The target is a dodecin domain-containing protein from Actinomycetota, and the binder is a 79-residue minibinder.

Target sequence: MHPTRLGHVEERRPSRVLRPGTMPGEEVVMSDYIERGAIKVIEVIGVSTESFEDAVHQAVAKAAESVRGITGIEVTNLSGQVRDGRISQYRAAVKLAFTVR

Starting binder, the first working design: EEFEITLRMPRFDEAVLRALDRAARELQRRPRPLTREEWLEALLAAAARAMARSGEGRPKSGDVEVKIEDGKPTVEVSQ

Predicted starting complex, target first:
Amino acid sequence: MHPTRLGHVEERRPSRVLRPGTMPGEEVVMSDYIERGAIKVIEVIGVSTESFEDAVHQAVAKAAESVRGITGIEVTNLSGQVRDGRISQYRAAVKLAFTVR
Amino acid sequence: EEFEITLRMPRFDEAVLRALDRAARELQRRPRPLTREEWLEALLAAAARAMARSGEGRPKSGDVEVKIEDGKPTVEVSQ
């Protein structure tokens, strides 16, 4: 049994029901509050042939493979190459924040 | 025939992303290719509408910015 000490974690309001693409999860970001230390921000470009939402997901998923404790994300821009009336590639520039140890 | 579009916004939430994806799909179903300006205007309009419903924010396309004042989106051209 995993000790998810968070016991009655009910606490947090639903984080705005928004997920990727919205501001870094509001309440979720607050769960990693620090009073001293450092927060590192990196920018990752996610790419997809399907959608802007998927491009954001790819950026977050790939970043999560190498960093832990991502506490917030911010999509800074969306772009895409349009060719003959179709988007051949969706791109999302995403800033990810996490605590440095 | 080939160009890049870029949308820059102070904030993107899920509703804005979904609105952009829906609009992009509809534009891709048009029988004729749209110009870069037509793409940007349609996507920005969709984003502005979604932002007005979900909260505050001012989306930007490279040369175009949408602001929300008094609950109404407006479009301004910037460089």
């Amino acid at each position: 049994m995993h000790p998810t000490r968070l016991g009655h974690v009910e606490e947090r309001r639903p984080s705005r029901v928004l997920r990727p693409g919205t501001m870094p999860g509001e309440e979720v970001v607050m769960s990693d509050y620090i009073e001293r230390g450092a927060i590192k921000v990196i920018e990752v470009i996610g790419v997809s042939t399907e959608s802007f939402e998927d491009a954001v997901h790819q950026a977050v998923a790939k970043a999560a493979e190498s960093v832990r404790g991502i506490t917030g994300i911010e999509v800074t821009n969306l772009s895409g190459q349009v060719r003959d009336g179709r988007i051949s590639q969706y791109r999302a520039a995403v800033k990810l924040a996490f605590t440095v140890r | 025939e080939e160009f890049e579009i870029t949308l820059r916004m102070p904030r993107f939430d899920e509703a804005v992303l979904r609105a952009l994806d829906r609009a992009a799909r509809e534009l891709q179903r048009r029988p004729r290719p749209l110009t870069r300006e037509e793409w940007l205007e349609a996507l920005l309009a969709a984003a502005a509408r979604a932002m007005a419903r979900s909260g505050e924010g001012r989306p930007k396309s490279g040369d175009v910015e949408v602001k929300i004042e008094d609950g109404k989106p407006t479009v301004e051209v910037s460089q």

Structures and binding effects here are all computed, the effects from modelled interfaces; nothing has been measured in an experiment.

## Step 1: L7F

Leu7 sits in the binder's first strand, where its backbone pairs by hydrogen bond with the backbone of the target's Leu78. The swap puts a phenylalanine there.

L7F is predicted to weaken binding by a large margin, so the working design keeps Leu7. Phe7 holds the backbone pairing and adds side-chain contact with Leu78, but the pose shifts. Glu2 of the binder loses its hydrogen bond and its contact with the target's Gln81, and the binder's Phe12 no longer touches Asn77. The larger ring probably doesn't fit without disturbing its neighbours.

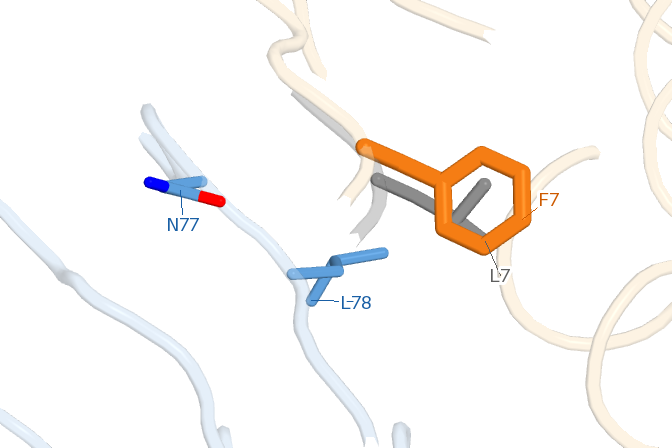
Close-up of L7F with the target's Asn77 and Leu78; the old side chain is gray, the new one orange and the target's residues blue, with the old binder laid onto the new pose. Here and below, any dashes link polar atoms that lie close in one sampled model; the text follows the consensus of the predictions, so the two can differ.

## Step 2: E2L

Glu2, near the start of the same strand, lies against the target's Gln81 and hydrogen-bonds to it. The swap replaces this charged residue with leucine.

Predicted binding after E2L is stronger, and Leu2 is carried forward. The hydrogen bond is gone, but Leu2 now rests against both Gln81 and Arg83 of the target. In the shifted pose, Glu1's backbone gains a hydrogen bond to Asp84, Glu4 touches Gln81, and Pro33 meets Gly85. A likely reason is that a nonpolar side chain makes good use of the carbon-rich parts of Gln81 and Arg83.

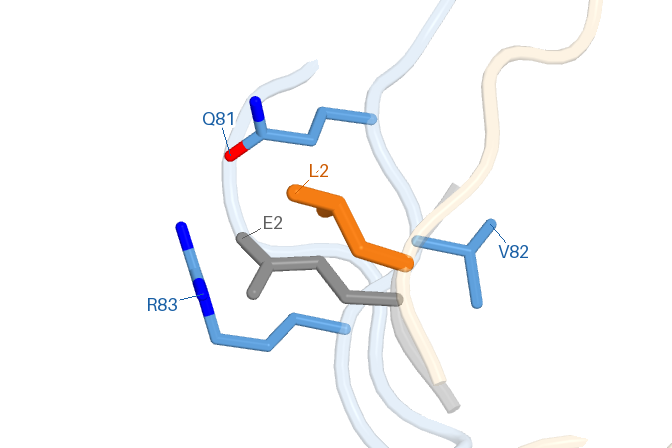
Close-up of E2L with the target's Gln81, Val82 and Arg83.

## Step 3: E76T

Glu76 is in the binder's third strand and has no steady contact with the target. The swap trades its charge for a small polar threonine.

In silico, the E76T variant's affinity is on par with the working design, which stays as it is. Thr76 makes no steady contact either. The pose moves a little, and the binder's Val66 loses its contacts with the target's Val60 and Ile73. The small effect fits a residue that sits away from the interface.

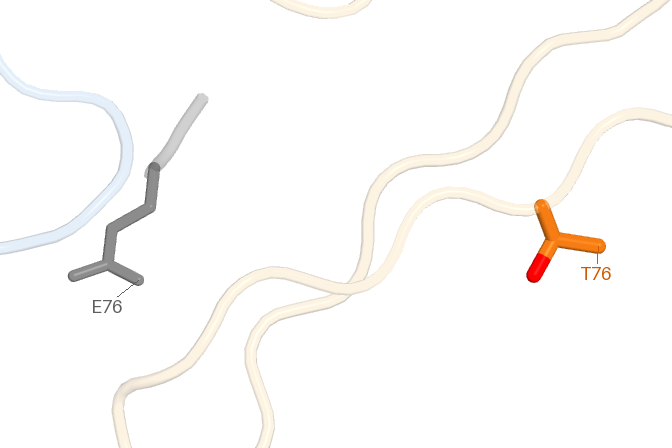
Close-up of E76T, with the old binder laid onto the new pose; no target residue is close enough to be drawn.

## Step 4: F3I

Phe3, in the first strand, pairs backbone to backbone with the target's Val82 and lays its ring against that same residue. The swap keeps the position nonpolar but replaces the ring with the smaller, branched isoleucine.

Predicted effect: F3I in the binder strongly weakens binding to the target, and Phe3 stays. The backbone pairing survives, but Ile3 loses the side-chain contact with Val82. Elsewhere, Pro33 comes away from the target's Asp84 and Gly85, and Val66 from Val60. Isoleucine is probably too small to replace the ring's contact.

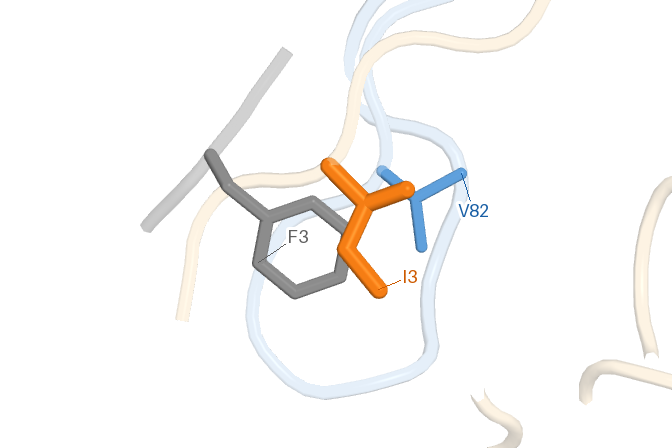
Close-up of F3I with the target's Val82.

## Step 5: I5Q

Ile5 is in the middle of the first strand. Its backbone pairs with the target's Gly80, and its side chain lies against Gly80 and Val82. The swap brings in glutamine, which is longer and polar.

I5Q is predicted to weaken binding greatly, and Ile5 is kept. The model settles on no reliable pose for this variant, so its new contacts can't be read. Placing a polar side chain where a nonpolar one met Val82 is a plausible cause.

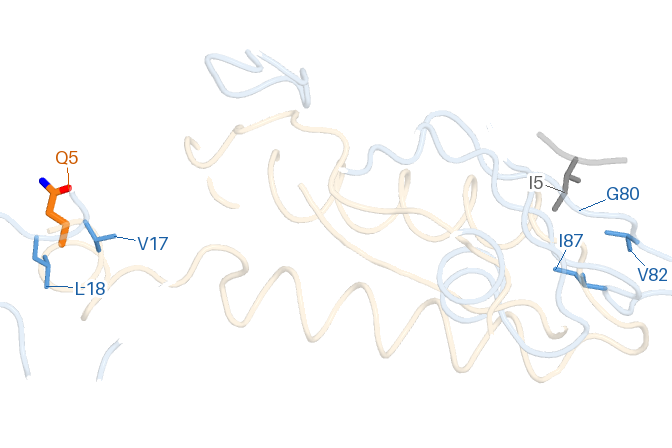
Close-up of I5Q, laid onto the earlier design's pose, with the target's Val17, Leu18, Gly80, Val82 and Ile87.

## Step 6: E4R

Glu4, also in the first strand, forms a salt bridge with the target's Arg91 and touches Gln81. The swap reverses its charge.

Predicted binding after E4R is weaker, so Glu4 remains. Arg4 rests against the target's Gly80 and now has a like charge close to Arg91. The shifted pose also loses the hydrogen bond from Glu1's backbone to Asp84 and the contact between Pro33 and Gly85. Swapping an attraction for a repulsion at Arg91 is the likely reason.

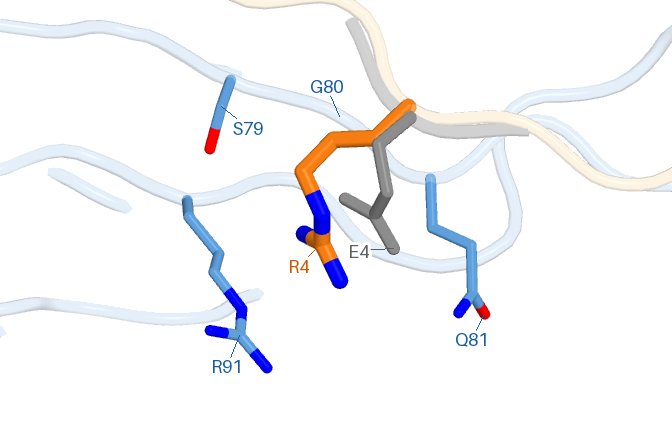
Close-up of E4R with the target's Ser79, Gly80, Gln81 and Arg91.

## Step 7: L7P

This swap returns to Leu7, whose backbone pairs with that of the target's Leu78, and puts proline there.

In silico, the L7P variant's affinity declines sharply relative to the working design, and Leu7 stays. No dependable pose emerges, so there are no new contacts to describe. Proline has no backbone N–H and bends poorly into a strand, which probably disrupts the pairing with the target.

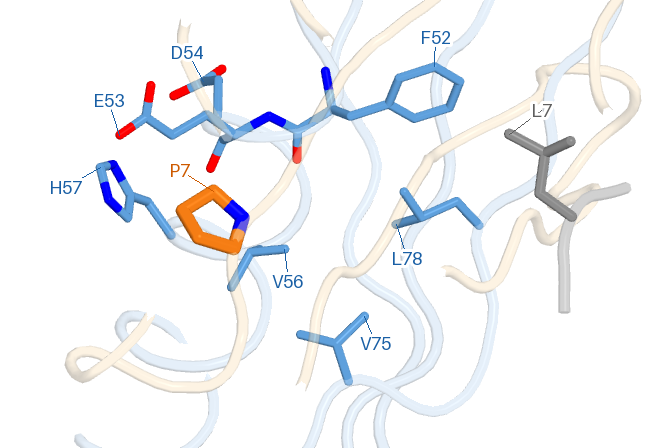
Close-up of L7P, laid onto the earlier design's pose, with the target's Phe52, Glu53, Asp54, Val56, His57, Val75 and Leu78.

## Step 8: W39F

Trp39, in the binder's second helix, lies against the target's Val82 and Ile87. The swap exchanges its large double ring for phenylalanine's single one.

Predicted effect: W39F in the binder leaves binding to the target about as it is, and Trp39 is retained. Phe39 touches the same two residues, although the pose shifts and Val66 loses its contacts with Val60 and Ile73. A single aromatic ring seems to be enough to cover this nonpolar pair.

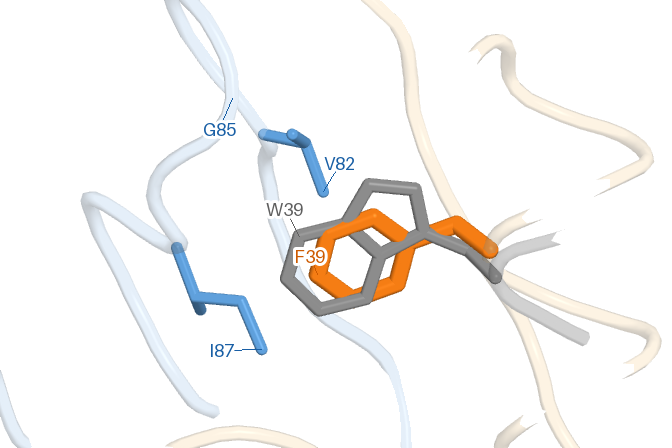
Close-up of W39F with the target's Val82, Gly85 and Ile87.

## Step 9: L2R

Leu2, now part of the working design, rests against the target's Gln81 and Arg83. The swap replaces it with a long, positively charged arginine.

L2R is predicted to weaken binding, so Leu2 stays. Arg2 still lies along Arg83 but loses Gln81, and Val66 no longer touches Ile73. Two positive charges close together are the probable problem.

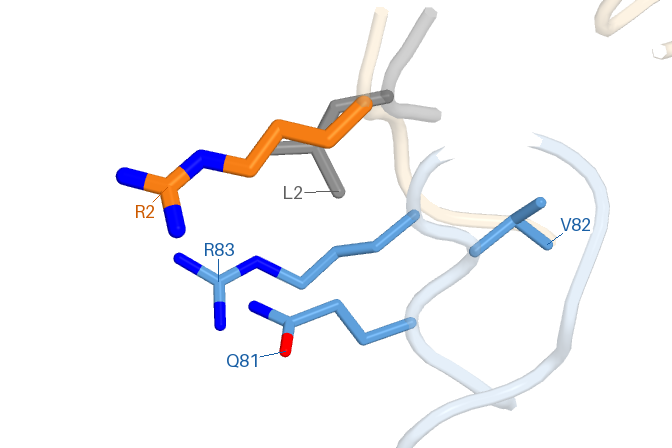
Close-up of L2R with the target's Gln81, Val82 and Arg83.

## Step 10: F3M

The swap at Phe3, which pairs with the target's Val82 and covers it with its ring, now brings in methionine, a long and flexible nonpolar residue.

Predicted binding after F3M is weaker, and Phe3 is kept. Met3 holds both the backbone pairing and the side-chain contact with Val82, but the hydrogen bond from Glu1's backbone to Asp84 is lost as the pose moves. Methionine does without the flat, rigid ring, which may be what this spot favors.

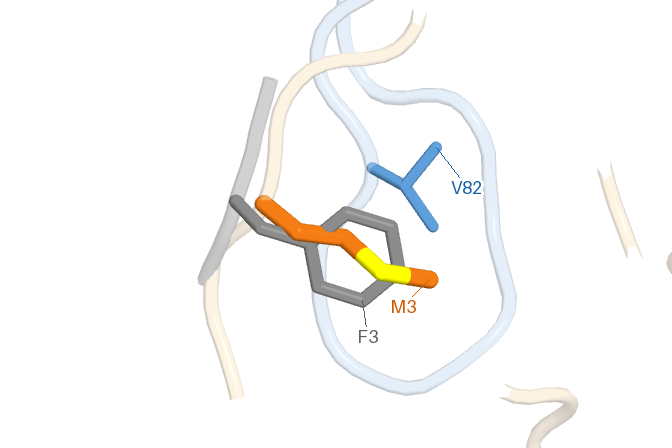
Close-up of F3M with the target's Val82.

## Step 11: E1K

Glu1 lies in the loop at the binder's start. Its backbone makes two kinds of hydrogen bond with the target's Asp84, one to that residue's backbone and one to its side chain. The swap turns a negative side chain into a positive one.

In silico, the E1K variant's affinity declines relative to the working design, which keeps Glu1. Lys1 retains only the backbone-to-backbone bond. Pro33 also loses Gly85, and Val66 loses Val60. Charge alone would suggest that lysine suits Asp84, so the lost contacts are a better guide here, though not a full explanation.

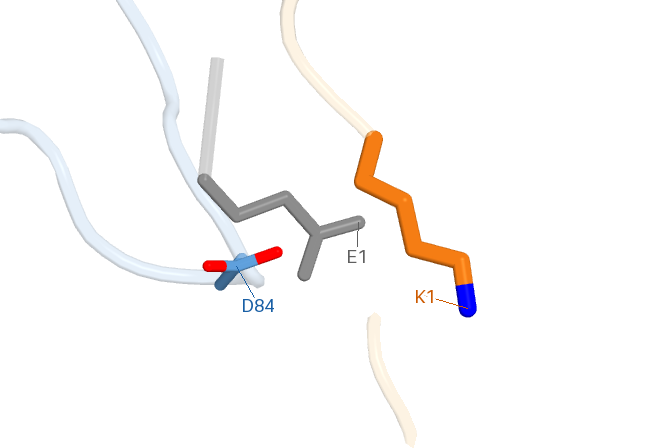
Close-up of E1K with the target's Asp84, with the old binder laid onto the new pose.

## Step 12: L17I

Leu17, in the binder's first helix, sits against the target's Val56 and Leu78. The swap is to isoleucine, equally nonpolar and the same size but branched closer to the backbone.

Predicted effect: L17I in the binder strengthens binding to the target, and Ile17 is carried forward. The pose shifts, and Ile17 now meets Phe52 and Glu53 in place of Val56 and Leu78. The change in shape may suit this surface better, but the contacts merely trade places and don't clearly explain the gain.

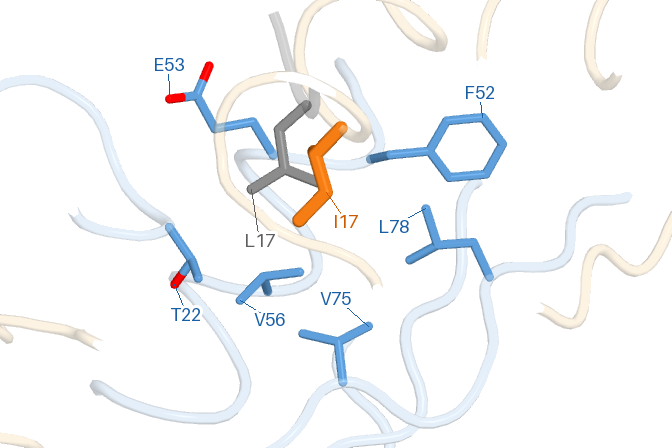
Close-up of L17I with the target's Thr22, Phe52, Glu53, Val56, Val75 and Leu78.

## Step 13: M9A

Met9 is at the end of the first strand and has no steady contact with the target. The swap cuts its long side chain down to alanine's single methyl group.

M9A is predicted to improve binding, and Ala9 joins the working design. Its backbone now pairs with that of the target's Thr76, and Phe12 gains a backbone pairing with Val75. The smaller side chain probably lets the two chains come together here.

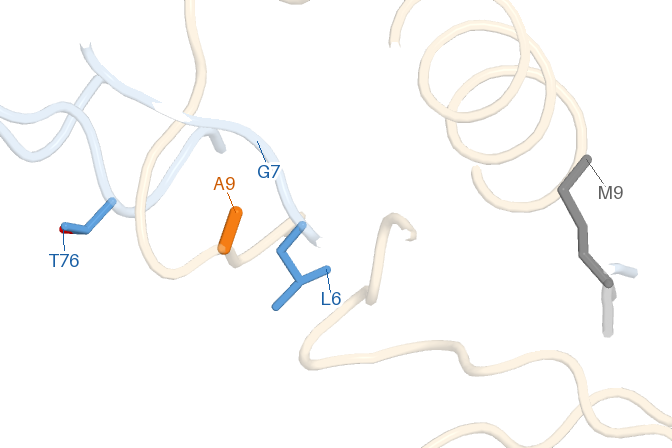
Close-up of M9A with the target's Leu6, Gly7 and Thr76, with the old binder laid onto the new pose.

## Step 14: L2N

Leu2, lying against the target's Gln81 and Arg83, is swapped for asparagine, which is small and polar but uncharged.

Predicted binding after L2N is about the same, and Leu2 stays. Asn2 keeps Arg83 and its side chain hydrogen-bonds to the backbone of Asp84. In exchange, Glu1's backbone loses a hydrogen bond to Asp84, and Glu4 loses its contact with Gln81. The new polar contact probably offsets what is lost.

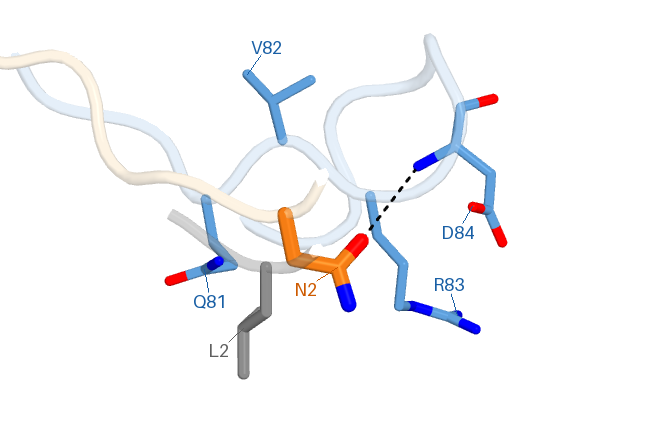
Close-up of L2N with the target's Gln81, Val82, Arg83 and Asp84.

## Step 15: E4P

Glu4, with its salt bridge to the target's Arg91 and its contact with Gln81, is swapped for proline, which is uncharged and rigid.

In silico, the E4P variant's affinity declines relative to the working design, so Glu4 remains. Pro4 makes only slight contact with Gly80 and Gln81, and the salt bridge is gone. Losing the charge that Arg91 was paired with is a likely cause.

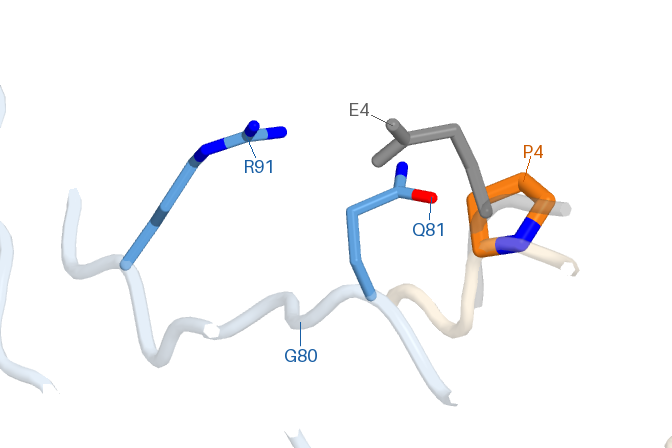
Close-up of E4P with the target's Gly80, Gln81 and Arg91.

## Step 16: F12I

Phe12 sits in the loop after the first strand. Its side chain covers the target's Val75, Thr76, Asn77 and Leu78, and its backbone pairs with Val75. The swap replaces the ring with isoleucine.

Predicted effect: F12I in the binder weakens binding to the target, and Phe12 stays. Ile12 still touches Val75, Asn77 and Leu78 but loses Thr76 and the backbone pairing. Ala9's pairing with Thr76 goes too, as does Ile17's contact with Val75. The smaller side chain probably can't span the same stretch.

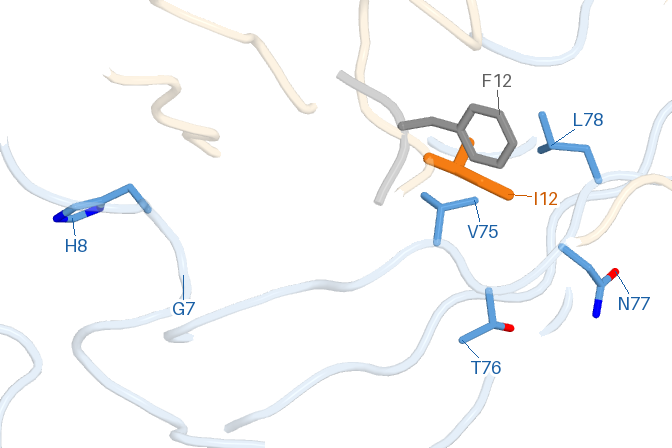
Close-up of F12I with the target's Gly7, His8, Val75, Thr76, Asn77 and Leu78.

## Step 17: W39Y

Trp39, resting against the target's Val82 and Ile87, is swapped for tyrosine, a single ring carrying a hydroxyl group.

W39Y is predicted to have almost no effect on binding, and Trp39 is kept. Tyr39 holds both contacts, adds Gly85, and its side chain hydrogen-bonds to that residue's backbone. The extra polar contact may simply make up for the smaller ring.

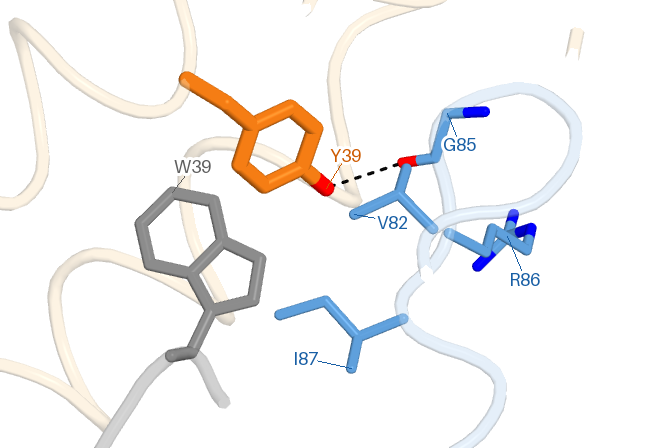
Close-up of W39Y with the target's Val82, Gly85, Arg86 and Ile87, with the old binder laid onto the new pose.

## The best design

The overall best is the starting binder with E2L + L17I + M9A. Its predicted binding is far stronger than the start's, and its interface is modelled with confidence.

Final binder sequence: ELFEITLRAPRFDEAVIRALDRAARELQRRPRPLTREEWLEALLAAAARAMARSGEGRPKSGDVEVKIEDGKPTVEVSQ

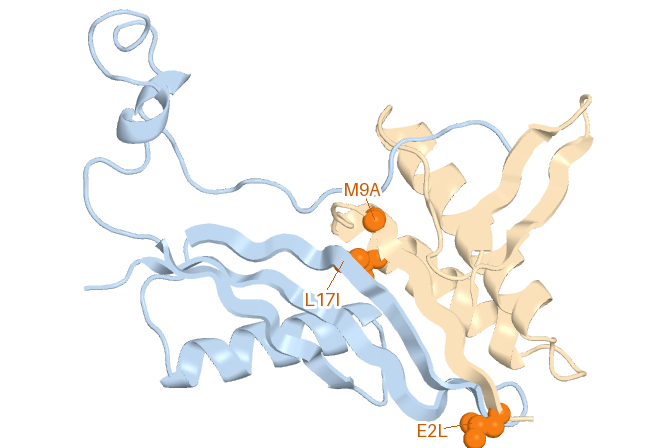
The whole final complex, with the target in pale blue, the binder in pale orange and the side chains that differ from the start as orange spheres.

## What this target wants from a binder

The predictions favor a first strand that pairs along the target's edge from Thr76 to Asp84. Along it, position 3 wants phenylalanine against Val82, since isoleucine and methionine both do worse. Position 5 is best left as isoleucine; glutamine is the only alternative tried. Position 7 keeps leucine, as both a bulky ring and a proline cost a great deal. Position 4 wants a negative charge facing Arg91, and position 9 does better with a small alanine than with methionine.

Position 2 is more forgiving. Leucine and asparagine come out level, and both beat a charged side chain near Gln81 and Arg83. At position 1, glutamate is preferred to lysine, for reasons that remain unclear.

Beyond the strand, position 12 wants a phenylalanine across Val75 to Leu78, and position 17 favors isoleucine over leucine. Position 39 accepts any of the three aromatic residues against Val82 and Ile87. Asp21 and Gln28 also hydrogen-bond to the target in the final model, but no swap tests them.

What to avoid is positive charge near Arg83 or Arg91, proline within the pairing strand, and smaller side chains in place of the phenylalanines at 3 and 12. Positions away from the interface, such as 76, seem to offer little to gain, though only one swap there supports that.